A lysine on one of the target's helices anchors this site, meeting a tyrosine, an aspartate and a phenylalanine of the starting binder at once. The target is a bacterial toxin 50 domain-containing protein from Streptobacillus felis, and the binder is a nanobody. All structures and binding outcomes here come from computation rather than measurement.

Target sequence: MRELSKKEVKIKYSKNEFNKLQKLDNKTKIRKIESVDSLESAKKFFLERVRPETINKMENGAITGVGYNGETYTIRDYSKMGDQPVTIDINGNGFSNNKIKFIKK

Starting nanobody, numbered sequentially rather than by an antibody scheme: QVQLQESGGGLVQAGGSLRLSCAASGYSISVLNMGWYRQAPGKEREFVAAISYNGRTNYADSVKGRFTISRDNAKNTVYLQMNSLKPEDTAVYYCAAQDIFGNRRQYWGQGTQVTVSS

Modelled complex:
Amino acid sequence: MRELSKKEVKIKYSKNEFNKLQKLDNKTKIRKIESVDSLESAKKFFLERVRPETINKMENGAITGVGYNGETYTIRDYSKMGDQPVTIDINGNGFSNNKIKFIKK
Amino acid sequence: QVQLQESGGGLVQAGGSLRLSCAASGYSISVLNMGWYRQAPGKEREFVAAISYNGRTNYADSVKGRFTISRDNAKNTVYLQMNSLKPEDTAVYYCAAQDIFGNRRQYWGQGTQVTVSS
């Protein structure tokens, strides 16, 4: 019964919110988010900001979705990253290949 | 964390029908590939049917034409409509899910018993 009353979180994400994230390696377009479970953090970030009906998994394993302001999010296939951090790329609506790297604490 | 709860199992005569449900919580099924597996006593768990996050279906040969998998994103639930049931379909039926993000973790429900009598 709880799930019948739950409301999906839907976030309109902006460049202002992106700019509040901590820079990685002093690069303006690359930010980091740290958490104990970086994979789940990245999934949550993606799912809260993309329209579910736009989610598409490409042949190369990349997953794309369109945000509520029209920007495009891309998350890379975790299985092909080795030890590299999960990354979300953001493009469109003021974003130009901006990246968020999800770092394990 | 995905939790899966099956329901709809029971005892049915051969030729009858049952509809199984698998309610998911913790994640939207819009990013889950979901399916049904079954296991009869003394046998290995075997694939029955799958439905991808975007609705593509696949079936084991033994159930093609008799079973239909479907999903209802609004209810966060996947269904298995089982028609023309045979005694050979007797098994515990398990719902399974895997997200589309490339991790290998597969989530399982606890199973629901289906018994088909002659």

That lysine is Lys43. It forms a salt bridge with the binder's Asp99 and packs against its Tyr27 and Phe101. The binder's CDR1 loop lies against the helix, CDR2 touches the strand at target Asn56 and Lys57, and CDR3 reaches target Ile63, Ile75 and Tyr78. Each mutant is built from, and compared with, the best design so far, called the working design.

## Mutant 1: S30W and V31M

The predicted effect of S30W with V31M is negative. In CDR1, tryptophan packs on target Pro52 and Glu53, where serine only grazed Pro52. Methionine keeps valine's contact with target Leu47 but loses Ile55. The binder shifts, and its Phe101 loses a backbone hydrogen bond to target Tyr78. Added bulk may displace CDR3, though neither substitution is tested alone.

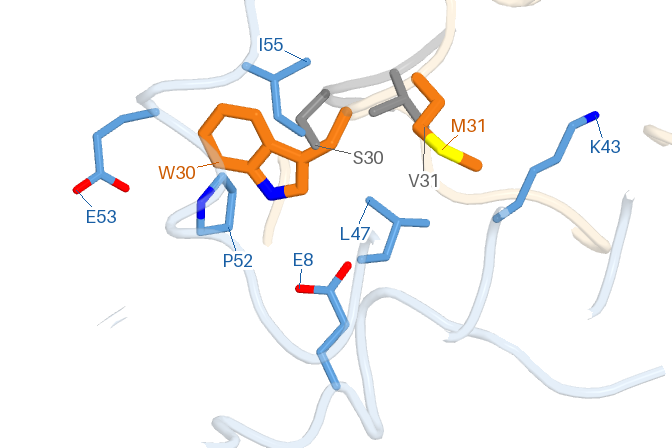
S30W and V31M near target Leu47, Pro52, Glu53 and Ile55, with old side chains gray, new ones orange and target residues blue. Throughout, dashed lines are the polar contacts of just the one model drawn; the text follows the consensus of the predictions, so the two can differ.

## Mutant 2: Y53F

One would expect the Y53F mutant to bind more weakly than the working design. This CDR2 tyrosine packs on target Asn56 and Lys57 and hydrogen-bonds to the Lys57 backbone. Phenylalanine merely brushes Ile55 and Lys57. Only a hydroxyl has gone, which suggests that its bond holds the ring against the strand.

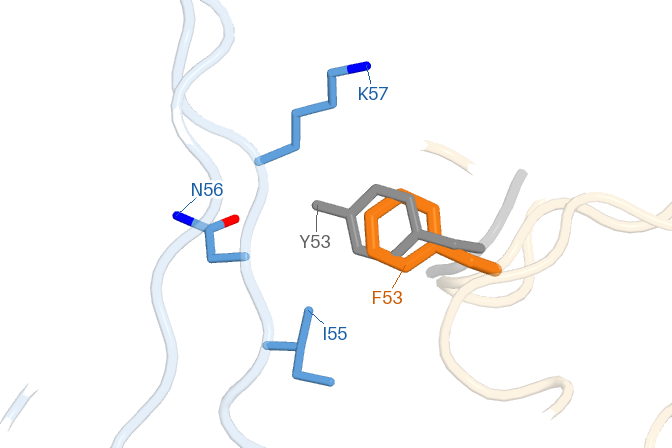
Y53F beside target Ile55, Asn56 and Lys57.

## Mutant 3: G102D

With G102D, the binder is predicted to outperform the working design. The CDR3 glycine made only glancing contacts, whereas aspartate packs on target Leu39 and Tyr78. The binder shifts: its Arg104 gains target Tyr78 and Ser79, and its Arg105 forms a salt bridge with Glu40, while its Val31 leaves Ile55. These gains apparently outweigh the like charge of nearby target Asp77. G102D is carried forward.

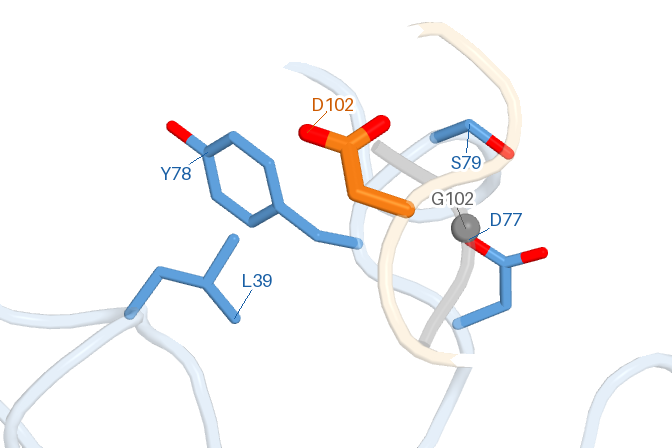
G102D among target Leu39, Asp77, Tyr78 and Ser79.

## Mutant 4: F101I

The binder bearing F101I falls far below the working design in predicted binding. Phe101 fills a largely hydrophobic pocket of target Lys43, Phe46, Leu47, Ile63 and Ile75, and bonds backbone to backbone with Tyr78. The mutant has no reliable placement on the target. With CDR3 in its present form, the ring's broad contact may be needed.

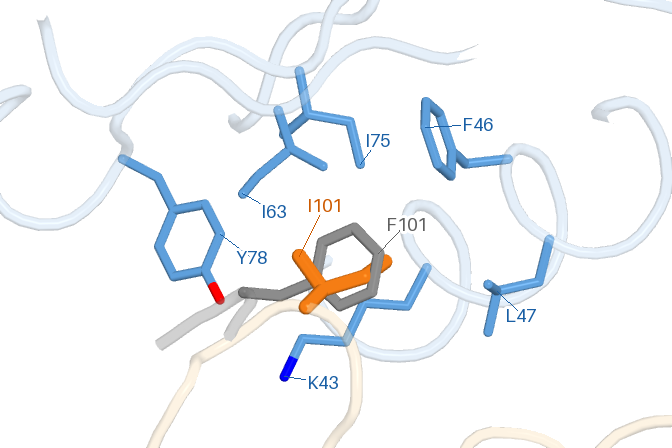
F101I with target Lys43, Phe46, Leu47, Ile63, Ile75 and Tyr78.

## Mutant 5: F101Y, D102N and R104H

The computed effect of F101Y, D102N and R104H is strongly negative. No dependable complex emerges. Tyrosine would bring a hydroxyl into the hydrophobic pocket, while the other substitutions alter residues resting on target Leu39, Tyr78 and Ser79. Their shares of the loss cannot be separated.

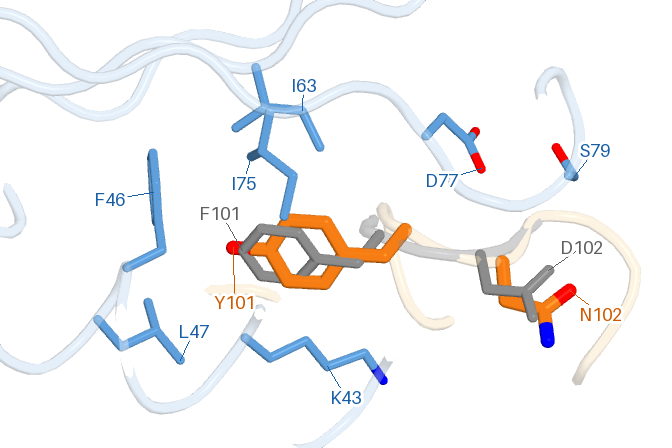
F101Y and D102N overlaid on the earlier pose, near target Phe46, Ile75, Asp77 and Ser79.

## Mutant 6: G26L

The G26L mutant is expected to bind about as tightly as the working design. Neither glycine nor leucine makes lasting contact with the target from this CDR1 position, and a hydrophobic side chain offers little with nothing to pack against. Glycine stays.

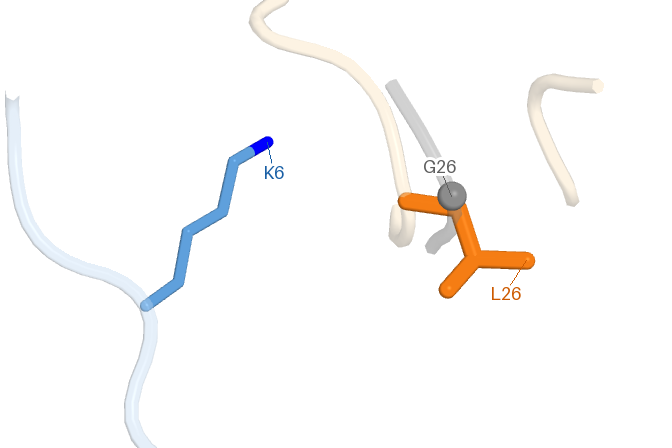
G26L with target Lys6.

## Mutant 7: G26W, Y53I and F101Y

With G26W, Y53I and F101Y, predicted binding is far poorer, and the binder's placement is uncertain. Its Gly26 had no steady contact to lose. Isoleucine, however, cannot make Tyr53's hydrogen bond to target Lys57, and tyrosine again brings a polar group to the pocket. Either could contribute.

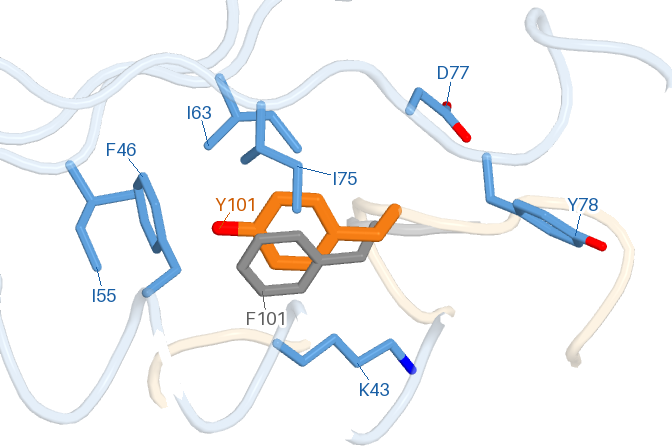
F101Y overlaid on the earlier pose, near target Lys43, Phe46, Ile63 and Ile75.

## Mutant 8: N58K and F101I

The binder bearing N58K and F101I is predicted to fall well short of the working design. Its position cannot be modelled with confidence. Asn58, in CDR2, had no stable target contact, and F101I alone gave a similar result, so the lysine evidently provides no rescue.

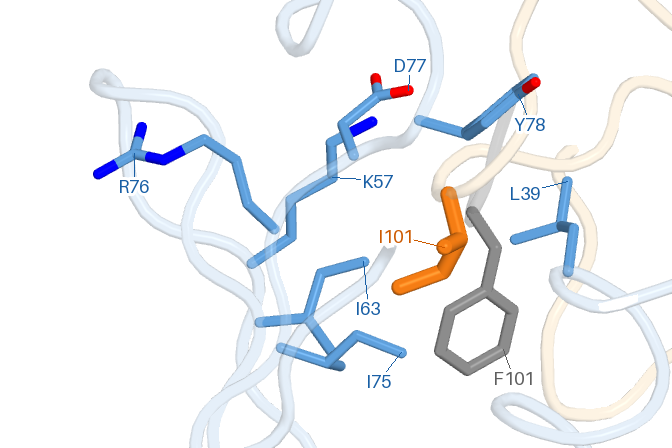
F101I overlaid on the earlier pose, near target Ile63, Ile75 and Tyr78.

## Mutant 9: Y27H and F101I

The modelled effect of Y27H with F101I is sharply negative, and no trustworthy complex results. The binder's Tyr27 only skims target Lys43 and Leu47 at this stage. Since F101I alone causes such a loss in this background, we learn little about histidine.

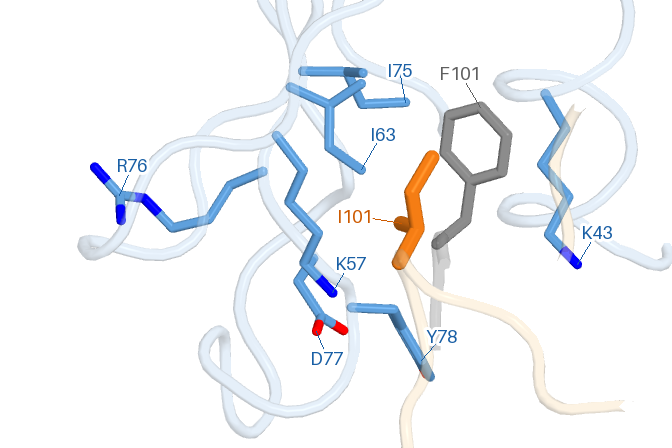
F101I overlaid on the earlier pose, near target Lys43, Ile63 and Ile75.

## Mutant 10: S30V, N103S and R105N

One would expect the S30V, N103S and R105N mutant to bind much more tightly. Asn103 only grazed target Asp77 and Ser79; serine hydrogen-bonds to both and adds a backbone bond to Asp77. Val30 lightly touches target Pro52, where serine had no steady contact.

Asn105 gives up arginine's salt bridge with target Glu40, but also its repulsion from Lys43. The binder's Asp99 no longer sits close to Glu40, and its Arg104 leaves Tyr78. The new hydrogen bonds are a plausible source of the gain, though no substitution is isolated. All three are kept.

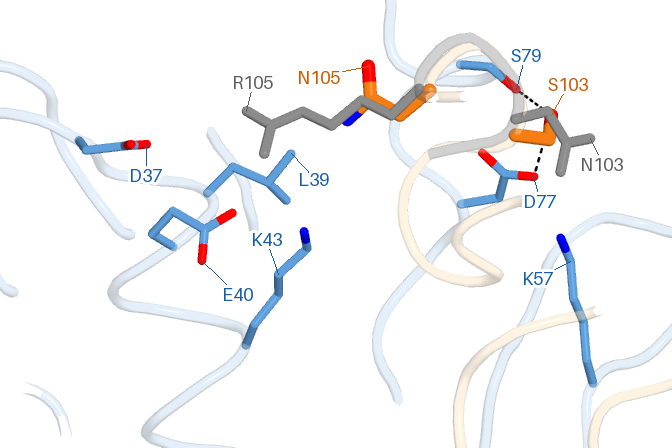
N103S and R105N near target Glu40, Lys43, Asp77 and Ser79.

## Mutant 11: Y27R, I100Y and F101Q

With Y27R, I100Y and F101Q, the binder is predicted to do far worse, and it finds no convincing placement. Arginine would put positive charge beside target Lys43, tyrosine could crowd Ile63, and glutamine would make the pocket's occupant polar. Each is a possible cause.

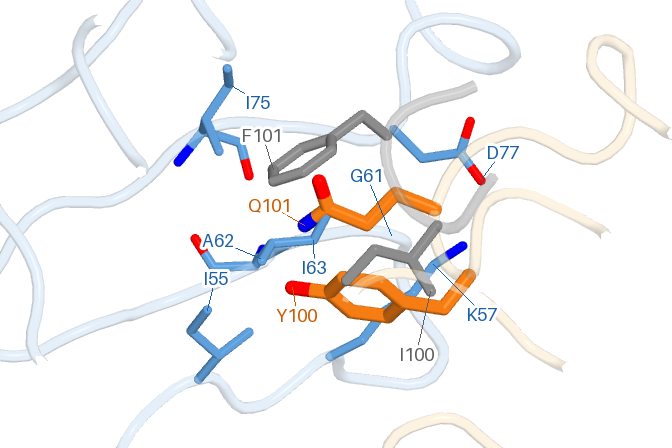
I100Y and F101Q overlaid on the earlier pose, near target Lys57, Ile63 and Ile75.

## Mutant 12: F101I and R104K

The binder bearing F101I and R104K outperforms the working design in the prediction. Isoleucine loses the ring's contacts with target Phe46 and Leu47 but keeps Lys43, Ile63, Ile75 and the Tyr78 backbone bond. Lys104 packs on target Ser79 as arginine did, and adds a backbone hydrogen bond. The binder's Tyr27, Val30 and Val31 gain packing on Leu47, Pro52 and Ile55, respectively.

F101I fared badly before, so context matters. Perhaps the extra bonds from binder residues 103 and 104 now hold CDR3 well enough for a smaller side chain to serve. Both substitutions join the working design.

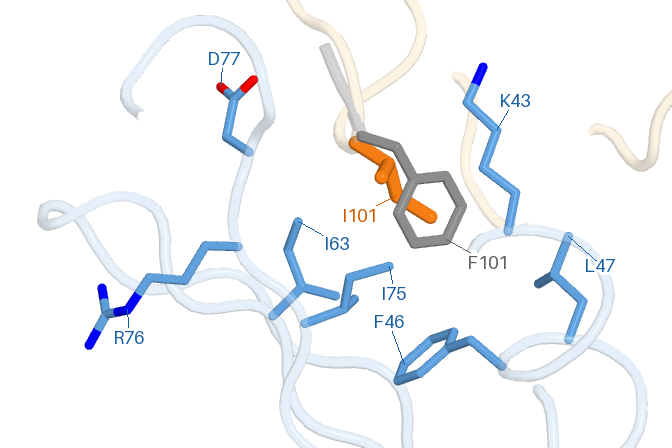
F101I with target Lys43, Phe46, Leu47, Ile63 and Ile75.

## Mutant 13: S103Q

The predicted effect of S103Q is strongly negative. Serine's hydrogen bonds to target Asp77 and Ser79 vanish, and glutamine just grazes Lys57. The binder's Ile100 also loses its hold on Lys57, and its Tyr53 leaves Ile55. Polarity alone is insufficient: the side chain probably must be short to fit against this loop.

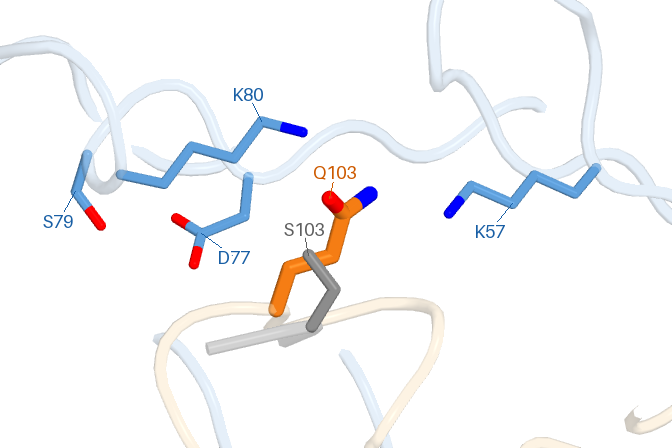
S103Q near target Lys57, Asp77 and Ser79.

## Mutant 14: D102P and S103L

The D102P and S103L mutant is expected to bind far more weakly. Asp102 packed on target Leu39 and Tyr78 and hydrogen-bonded to Ser79; proline retains only a faint touch on Tyr78. Leucine loses serine's bonds and just brushes target Lys57, and the binder docks differently. Neither new side chain can hydrogen-bond, which may explain the loss.

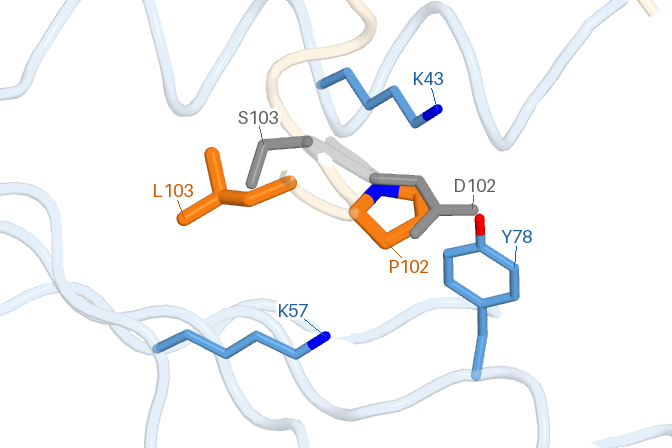
D102P and S103L near target Lys43, Lys57 and Tyr78, with the old binder overlaid on the new pose.

## Mutant 15: Y53S and I101L

With Y53S and I101L, modelled binding drops steeply. Serine loses all of tyrosine's contacts with target Ile55, Asn56 and Lys57, presumably being too short. Leucine keeps Lys43, Ile63 and the Tyr78 backbone bond but misses Ile75, and the binder's Tyr27 leaves Leu47. Y53F suggests that position 53 contributes, but leucine's share is unknown.

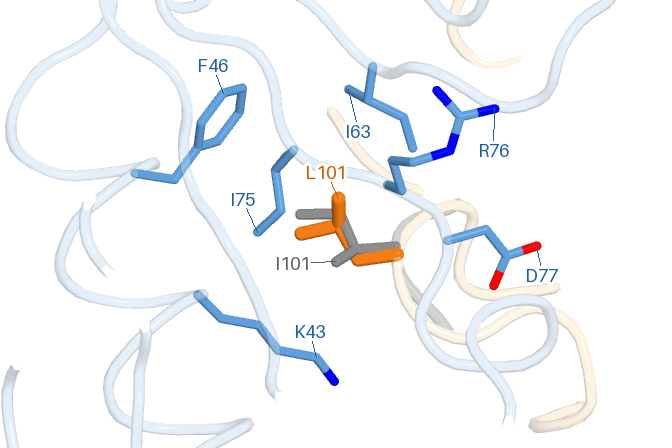
I101L near target Lys43, Ile63 and Ile75.

## Mutant 16: I100W, I101Y and S103L

The binder bearing I100W, I101Y and S103L is predicted to underperform badly, with no credible docked position. Large rings replace the isoleucines that packed on target Lys43, Lys57, Ile63 and Ile75, and leucine removes the hydroxyl that bonded to Asp77. Crowding and lost bonding could both matter.

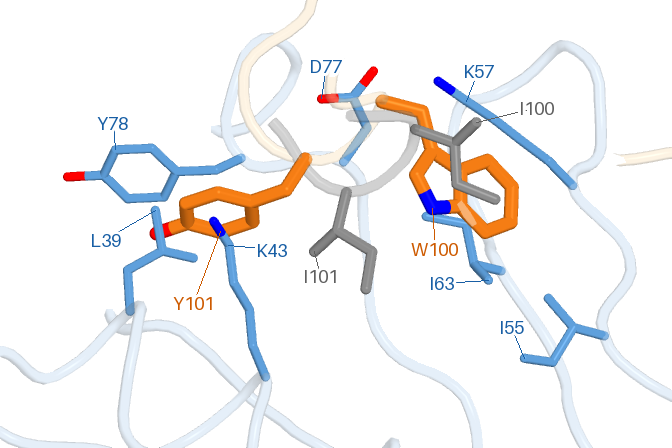
I100W and I101Y overlaid on the earlier pose, near target Lys43, Lys57, Ile63 and Tyr78.

## Mutant 17: I100E and I101E

The computed effect of I100E with I101E is severely negative, and no reliable complex forms. Both isoleucines packed on target Ile63. Burying carboxylates there would cost them their water, a penalty that the nearby target lysines apparently cannot repay.

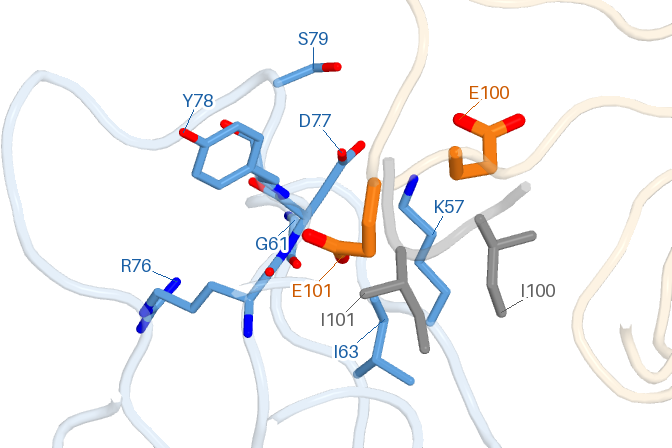
I100E and I101E overlaid on the earlier pose, near target Lys57, Ile63 and Asp77.

## What the target wants

The best design is mutant 12, carrying S30V, F101I, G102D, N103S, R104K and R105N. Its interface is modelled with confidence, and its predicted binding is far better than the starting nanobody's.

Final sequence: QVQLQESGGGLVQAGGSLRLSCAASGYSIVVLNMGWYRQAPGKEREFVAAISYNGRTNYADSVKGRFTISRDNAKNTVYLQMNSLKPEDTAVYYCAAQDIIDSKNQYWGQGTQVTVSS

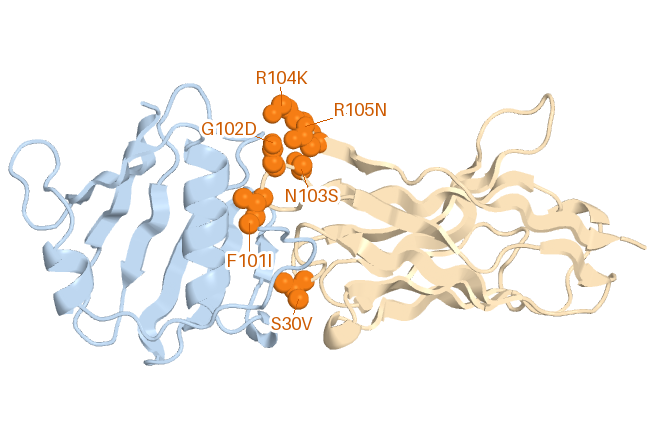
The final complex, with the target pale blue, the binder pale orange and side chains that differ from the start as orange spheres.

The predictions favor a CDR3 that is hydrophobic at 100 and 101, covering target Ile63 and Ile75, with backbone bonds to Lys57 and Tyr78. Phenylalanine serves at 101, while isoleucine succeeds only with the later substitutions. Around this core, they favor binder Asp99 paired with target Lys43, Asp102 against Leu39 and Tyr78, and a small Ser103 bonding to Asp77 and Ser79, with Lys104 also holding Ser79.

Outside CDR3, they favor binder Tyr53, with its hydroxyl, at target Lys57, and Tyr27, Val30 and Val31 packing on Lys43, Leu47, Pro52 and Ile55. They argue against lengthening residue 103 or replacing Tyr53. On the weaker evidence of combined substitutions, they also disfavor bulk at 30 and 31, and polar, charged or oversized side chains at 100 and 101.